Student: The target is an NAD(P)-binding domain-containing protein from Streptomyces.

Target sequence: MRDPERLAGAPAARIVRGEPFEEGKVSEALAGADAAVIAYALRGGRRNVPLYFRGTRTIVDAMRRARVPRLLVLSEAAYGPHTAGPLNRTVSALYRATARPVIRQREEQDAIIAASGLDWTIVRPVILVEGPAHGHRRAPFTPHHSRAPRTTYADLAHVLLDALDDPATYRRDLYP

Starting binder: MKKYYKFYDENGKVVGKLPADDPDAKRIAKLSRELRKKYKQVSIFLFDEDGDFMPAMMSFKKS

Backbone model:
């Protein structure tokens, strides 16, 4: 893709802040759109839980009504099938034991997206940091085995923009 | 402080910030256009007061 300014094409036709995601505002933002990108908070603190679950069903339902087929979701890789290796699985089990409400909401979110019938992609960074872009990176379709892979916000932006119109990423997880 | 947008260039440098309030669409569009005169790519992310990534939905048209 030679147009890296996806959010600006008219710069992201609409933005809806999740405070919470209200059906009317979501529907208005989706009118005439070709795609939506949802970003959920990446920190796993229990006090931030109420926003993870809300809105996913609202957004998916509104996208189906508006016939907007392309959905990109920024999520995480710290649980279940999205971890790899025995150490990471042990850490994930401890996380699950101490953060069950967060994990349940993310699993339910995954299930809503998977059952949506949309051309969805879920991008699952492990650790987001400030830093440079590292050039052209093809995000793998399988979880990282390294203990703490880092993704810069610039790299995340490249991954999202490249995936947006790439049918190979439809109904797939990406692990940048 | 309030929630805010950060604008990143193609190399990951922060090149702009705006408060996230209503109405903010025109301000986002104006700053985005100005920055794109200078930078090859501009990406926008929403953050809370603590610097944590905020829930948001963005929609856009493909041309």
């Amino acid at each position: 893709m030679r147009d890296p300014e996806r959010l600006a094409g008219a710069p992201a036709a609409r933005i809806v802040r999740g405070e919470p995601f209200e059906e009317g505002k979501v529907s208005e933002a989706l009118a005439g759109a070709d795609a939506a990108v949802i970003a959920y908070a990446l920190r796993g603190g229990r006090r931030n839980v109420p926003l993870y679950f809300r809105g996913t069903r609202t957004i998916v339902d509104a996208m189906r009504r508006a016939r907007v087929p392309r959905l990109l979701v920024l999520s995480e890789a710290a649980y279940g099938p999205h971890t790899a290796g025995p150490l990471n699985r042990t850490v994930s089990a401890l996380y699950r034991a101490t953060a069950r409400p967060v994990i349940r909401q993310r699993e339910e979110q995954d299930a809503i997206i998977a059952a949506s019938g949309l051309d969805w992609t879920i991008v699952r960074p492990v650790i987001l940091v400030e830093g440079p872009a590292h050039g052209h990176r093809r995000a793998p379709f399988t979880p990282h085995h390294s203990r703490a892979p880092r993704t810069t916000y610039a790299d995340l932006a490249h991954v999202l923009l490249d995936a947006l119109d790439d049918p190979a990423t439809y109904r797939r997880d990406l692990y940048p | 402080m309030k929630k805010y947008y950060k604008f990143y260039d193609e190399n990951g440098k922060v090149v702009g910030k705006l408060p996230a309030d209503d109405p903010d669409a025109k301000r986002i569009a104006k700053l985005s256009r100005e920055l794109r005169k200078k930078y090859k790519q501009v990406s926008i992310f929403l953050f809370d007061e603590d610097g944590d990534f905020m829930p948001a939905m963005m929609s856009f048209k493909k041309s």

All structures and changes in binding here come from computation, not measurement.

The binder's Y5, on its first strand, packs against the target's I15. Does Y5W help or harm predicted binding?

Tutor: It harms it, and the variant has no reliable placement on the target. Tryptophan's larger ring may not fit where tyrosine does.

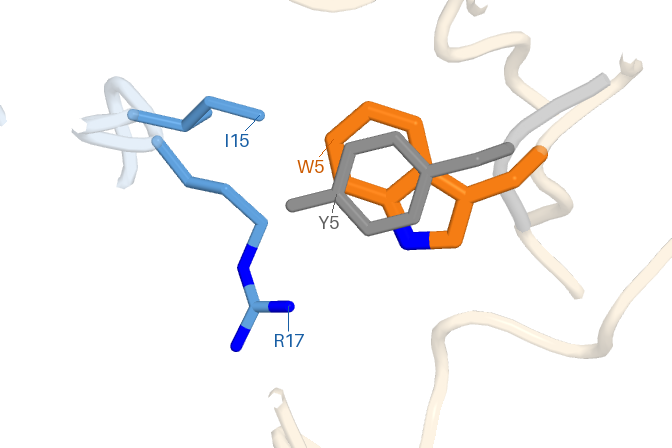
Y5W near the target's I15 and R17, with the old side chain gray, the new one orange and target residues blue. In every panel, a dashed line is a polar contact in that particular model; the text counts only contacts that most of the models share.

Student: The binder's M58, on strand 4, touches the target's I15 and forms a backbone hydrogen bond with its V37. Does M58I compromise binding?

Tutor: Yes, predicted binding suffers, and the docking becomes uncertain. Isoleucine is also hydrophobic, but it branches near the backbone, and this spot may need methionine's flexible reach.

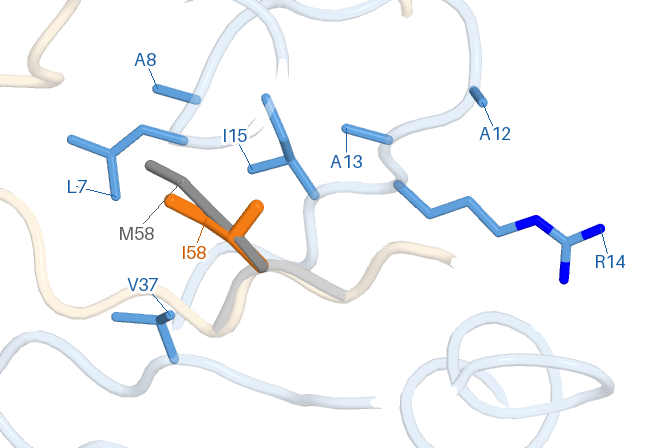
M58I with the target's A13, R14, I15 and V37.

Student: The binder's Y39 sits in a loop with no stable target contact. True or false: Y39F is predicted to favor binding.

Tutor: False; it disfavors it, leaving no dependable model of the complex. Only a hydroxyl is removed, and the contacts don't explain the loss.

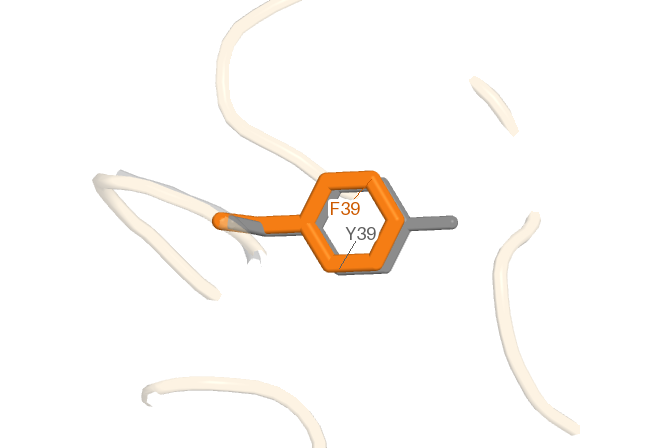
Y39F overlaid on the earlier pose, with no target residue close enough to draw.

Student: The binder's loop residue P55 rests on the target's F21 and makes a backbone hydrogen bond with its G18. What affinity change is expected for P55V?

Tutor: A decrease, with no clear bound arrangement. Proline's ring restricts the backbone and may hold the approach to strand 4 in shape, which valine would do less well.

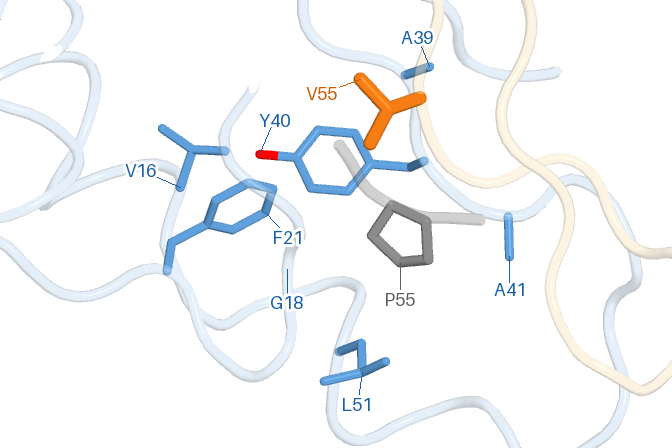
P55V overlaid on the earlier pose, near the target's G18, F21 and Y40.

Student: On strand 1, the binder's K6 forms a salt bridge with the target's E130. Is K6M predicted to help or harm?

Tutor: To harm, and the binder's position becomes doubtful. Methionine is long like lysine but uncharged, so losing the salt bridge may contribute.

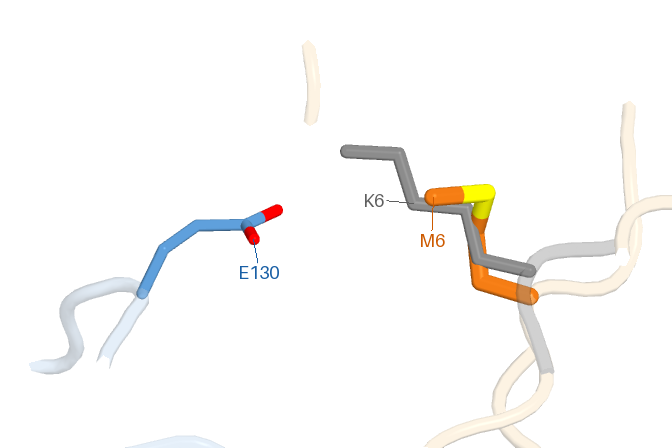
K6M beside the target's E130.

Student: The binder's F45, on strand 3, lies against the target's helical L156 and A157. Does F45K compromise binding?

Tutor: In the prediction it does, and no convincing complex emerges. Pressing a charge against this nonpolar patch is probably costly.

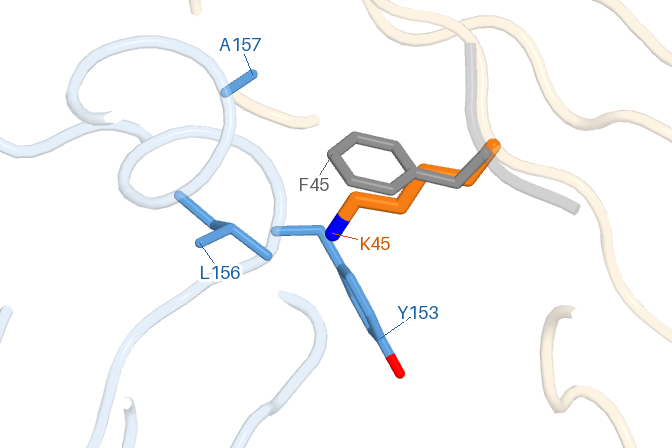
F45K overlaid on the earlier pose, with the target's Y153, L156 and A157.

Student: The binder's K61, just past strand 4, touches the target's G32. True or false: K61Y should favor binding.

Tutor: False; it is predicted to disfavor it, and the pose is unreliable. A rigid ring may suit this target loop less than a flexible chain, though one contact is thin evidence.

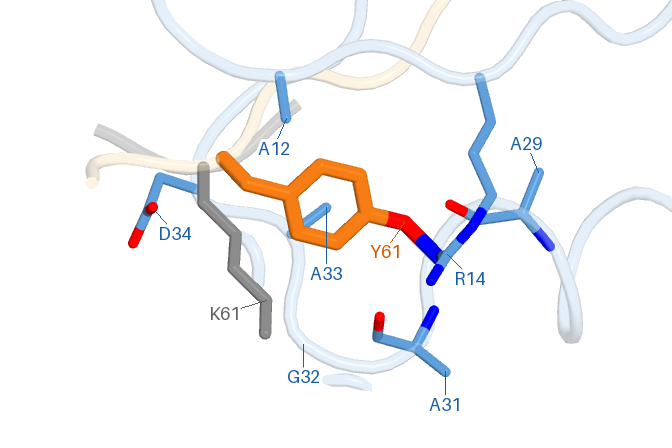
K61Y near the target's A31, G32, A33 and D34.

Student: Back at the binder's K6, paired with the target's E130, what is the expected affinity change for K6R?

Tutor: A decrease, again without a trustworthy pose. Arginine keeps the positive charge, so charge alone cannot explain both mutations here. Lysine's particular size and tip may matter.

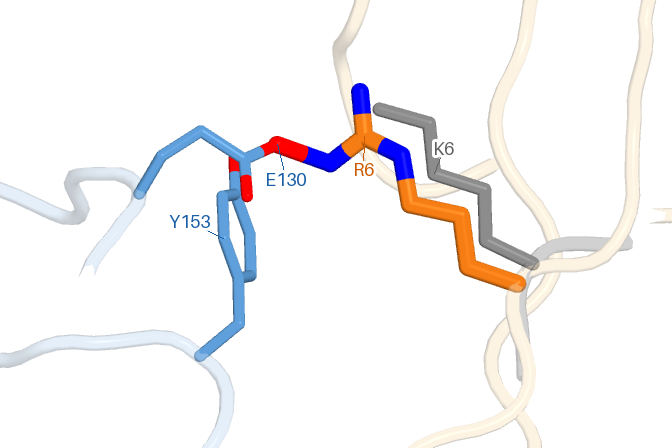
K6R with the target's E130 and Y153.

Student: The binder's R36, on its helix, only grazes the target's A8 and P11. Does R36F help or harm?

Tutor: It harms predicted binding, and the binder finds no well-defined seat. Such faint contacts offer little explanation, though an exposed position may prefer a polar residue.

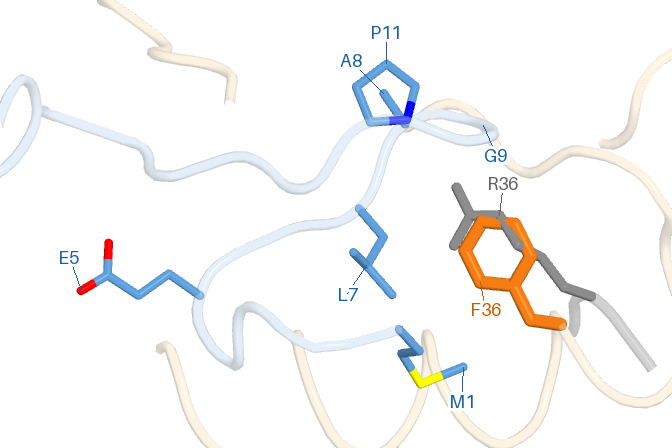
R36F near the target's A8, G9 and P11.

Student: The binder's loop residue F53 packs against the target's A39, L42 and L74. Does F53L compromise binding?

Tutor: It doesn't; it strengthens predicted binding, and this variant becomes the reference. Leucine makes only light contact with the target's A39, A41, L74, L128 and Y153, so tighter packing doesn't account for the gain. Perhaps a smaller hydrophobic side chain lets the loop settle more easily.

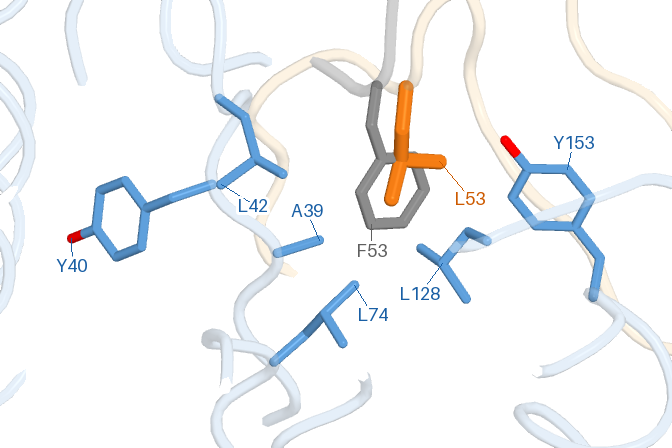
F53L among the target's A39, L42, L74, L128 and Y153.

Student: In this reference, the binder's K3, in a loop, just brushes the target's E19. True or false: K3E is predicted to favor binding.

Tutor: False; binding is essentially unaffected, so K3 stays. The glutamate forms a salt bridge with the target's R17. With both an acidic and a basic target residue nearby, either charge can apparently find a partner.

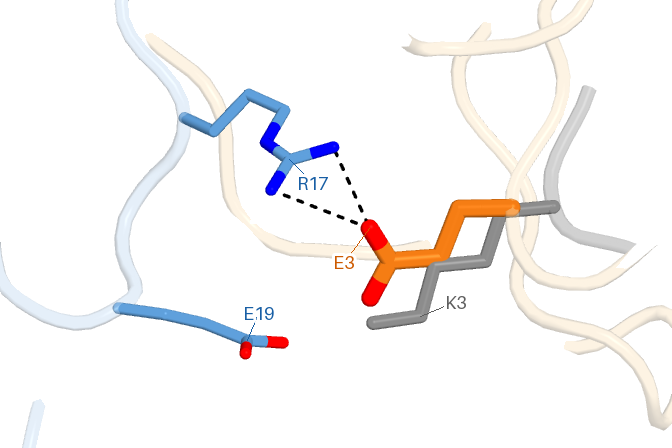
K3E with the target's R17 and E19.

Student: The binder's S59, on strand 4, pairs backbone to backbone with the target's R14 and also hydrogen-bonds to the backbone of its A29. What affinity change is expected for S59A?

Tutor: None to speak of, and the reference keeps serine. Alanine retains the R14 pairing and gives up the A29 bond, packing on the target's A29 and L30 instead. The nonpolar contact may offset the lost hydroxyl.

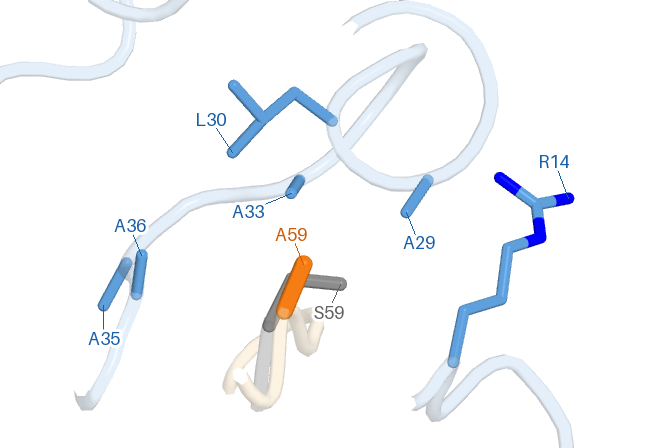
S59A with the target's R14, A29 and L30.

Student: The binder's loop residue M54 leans on the target's E19. Does M54L help or harm?

Tutor: It helps in the prediction and joins F53L in the reference. Leucine only skims the target's A39 and A41, but elsewhere the binder's Y5 gains a hydrogen bond to the target's R17, and the binder's I44 meets the target's I15. The benefit may be indirect, through a small shift in how the binder sits.

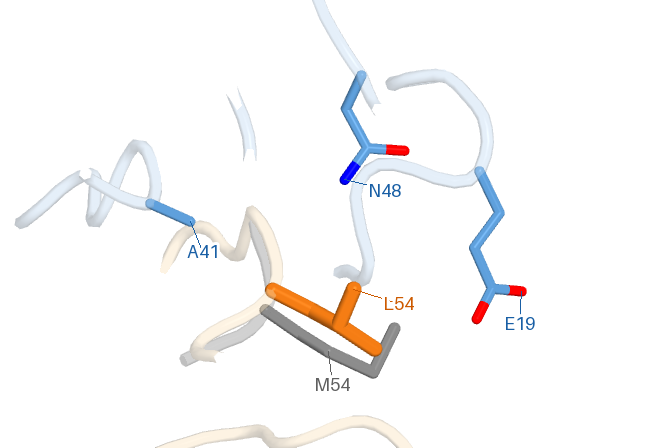
M54L near the target's E19, A41 and N48.

Student: In the same loop, the binder's D52 packs against the target's R43 and forms a salt bridge with it. Does D52P compromise binding?

Tutor: Yes, predicted binding is severely compromised, with no credible docked structure. Proline removes the charge and constrains the backbone, and either could be responsible.

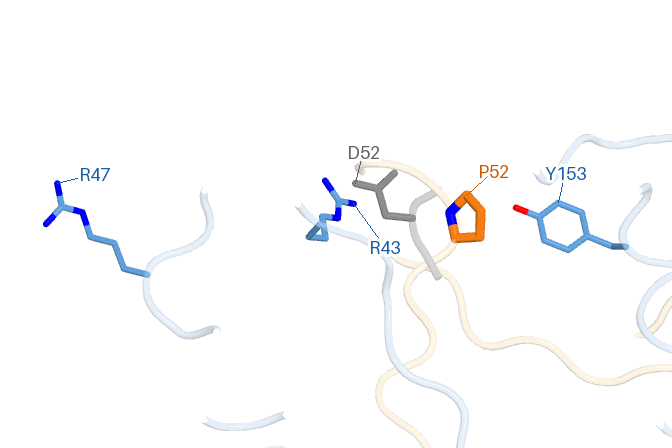
D52P near the target's R43, R47 and Y153.

Student: Now take S43M/D50N/S59T. The binder's S43, on strand 3, hardly reaches the target's A157, and its loop residue D50 has no lasting contact. Its S59 bonds to the backbones of the target's R14 and A29. True or false: this variant is predicted to favor binding.

Tutor: True, by a large margin, and all three mutations enter the reference. The binder's M43 packs against the target's V37, A157, L160 and L161. Its T59 keeps serine's hydrogen bonds and adds packing on the target's A29 and L30, while N50 still has no regular partner.

Elsewhere, the binder's Y8 trades the target's E130 for A154 and A157. The binder's D21 gains a backbone hydrogen bond to the target's R17, and its N11 loses one to the target's A133. Methionine filling a hydrophobic patch and threonine offering both hydroxyl and methyl are plausible reasons, but no single mutation can be credited.

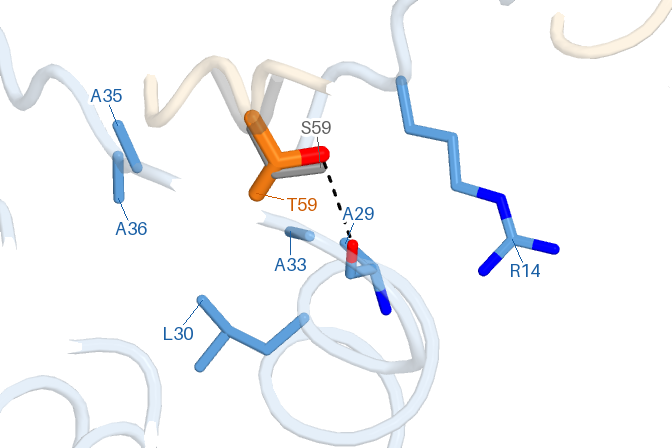
S59T with the target's R14, A29 and L30.

Student: Consider Y5V/F45L/L53V. The binder's Y5 now packs on the target's I15 and hydrogen-bonds to its R17. The binder's F45 covers the target's Y153, L156, A157 and L160, and its L53 also rests on Y153. What is the expected affinity change?

Tutor: A large decrease, so the reference stands. The binder's V5 has no consistent contact, and its L45 only grazes the target's A39 and Y153, though V53 still packs on Y153. The binder's K3 loses a salt bridge to the target's E19, and its D21 and D24 lose their links to the target's R17. A regained salt bridge between binder D52 and target R43 doesn't compensate. Shrinking both aromatics probably leaves too little surface covered, but the three effects cannot be separated.

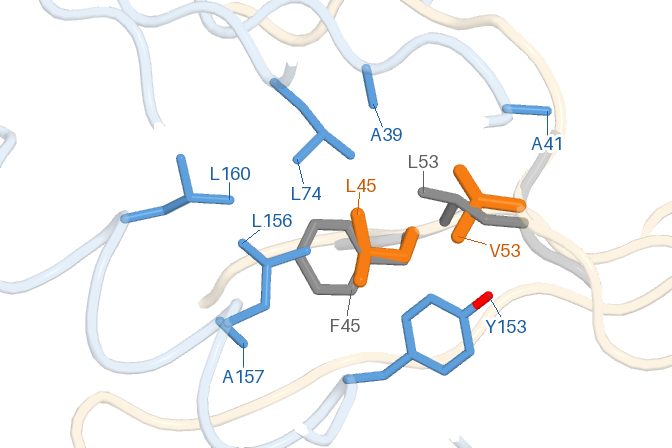
F45L/L53V with the target's A39, Y153, L156, A157 and L160.

Student: The binder's L46, on strand 3, packs against the target's R17. Does L46V help or harm predicted binding?

Tutor: Neither, really, and leucine stays. Valine still packs on R17, as the binder's Y5 now does, and a backbone hydrogen bond to R17 passes from the binder's D21 to its A20. The binder's K3 leaves the target's E19 and approaches the like-charged R17. These small gains and losses may cancel.

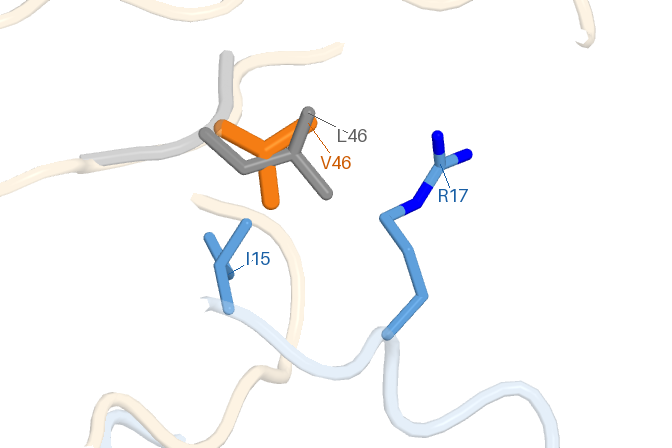
L46V with the target's I15 and R17.

Student: Which design comes out best overall?

Tutor: The one carrying S43M/D50N/F53L/M54L/S59T. It is predicted to bind far better than the start, and its interface is modelled with confidence.

Final binder: MKKYYKFYDENGKVVGKLPADDPDAKRIAKLSRELRKKYKQVMIFLFDENGDLLPAMMTFKKS

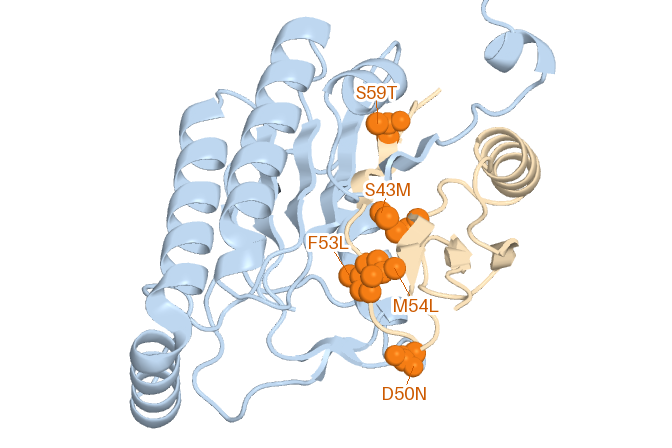
The final complex, with the target pale blue, the binder pale orange and side chains that differ from the start as orange spheres.

Student: What does this target want from a binder?

Tutor: The predictions favor a strand, binder residues 56 to 60, whose backbone pairs with the target's R14 and V16 on one side and D34, A35, V37 and A39 on the other. Proline at 55 leads into it, methionines at 57 and 58 supply packing, and a small residue suits 59, with threonine in the best design.

They also favor hydrophobic cover for the target helix from Y153 to L161, supplied by the binder's Y8, M43, F45 and F47. Leucines suit binder loop positions 53 and 54, tyrosine at 5 serves the target's I15 and R17, and lysine at 6 pairs with its E130. Binder positions 3 and 46 tolerate the changes tried.

The predictions argue against a charge at binder position 45, proline at 52, branched replacements at 55 or 58, tryptophan at 5, new aromatics at 36 or 61, and shrinking 5, 45 and 53 together. Even conservative mutations such as K6R and Y39F can cost predicted binding.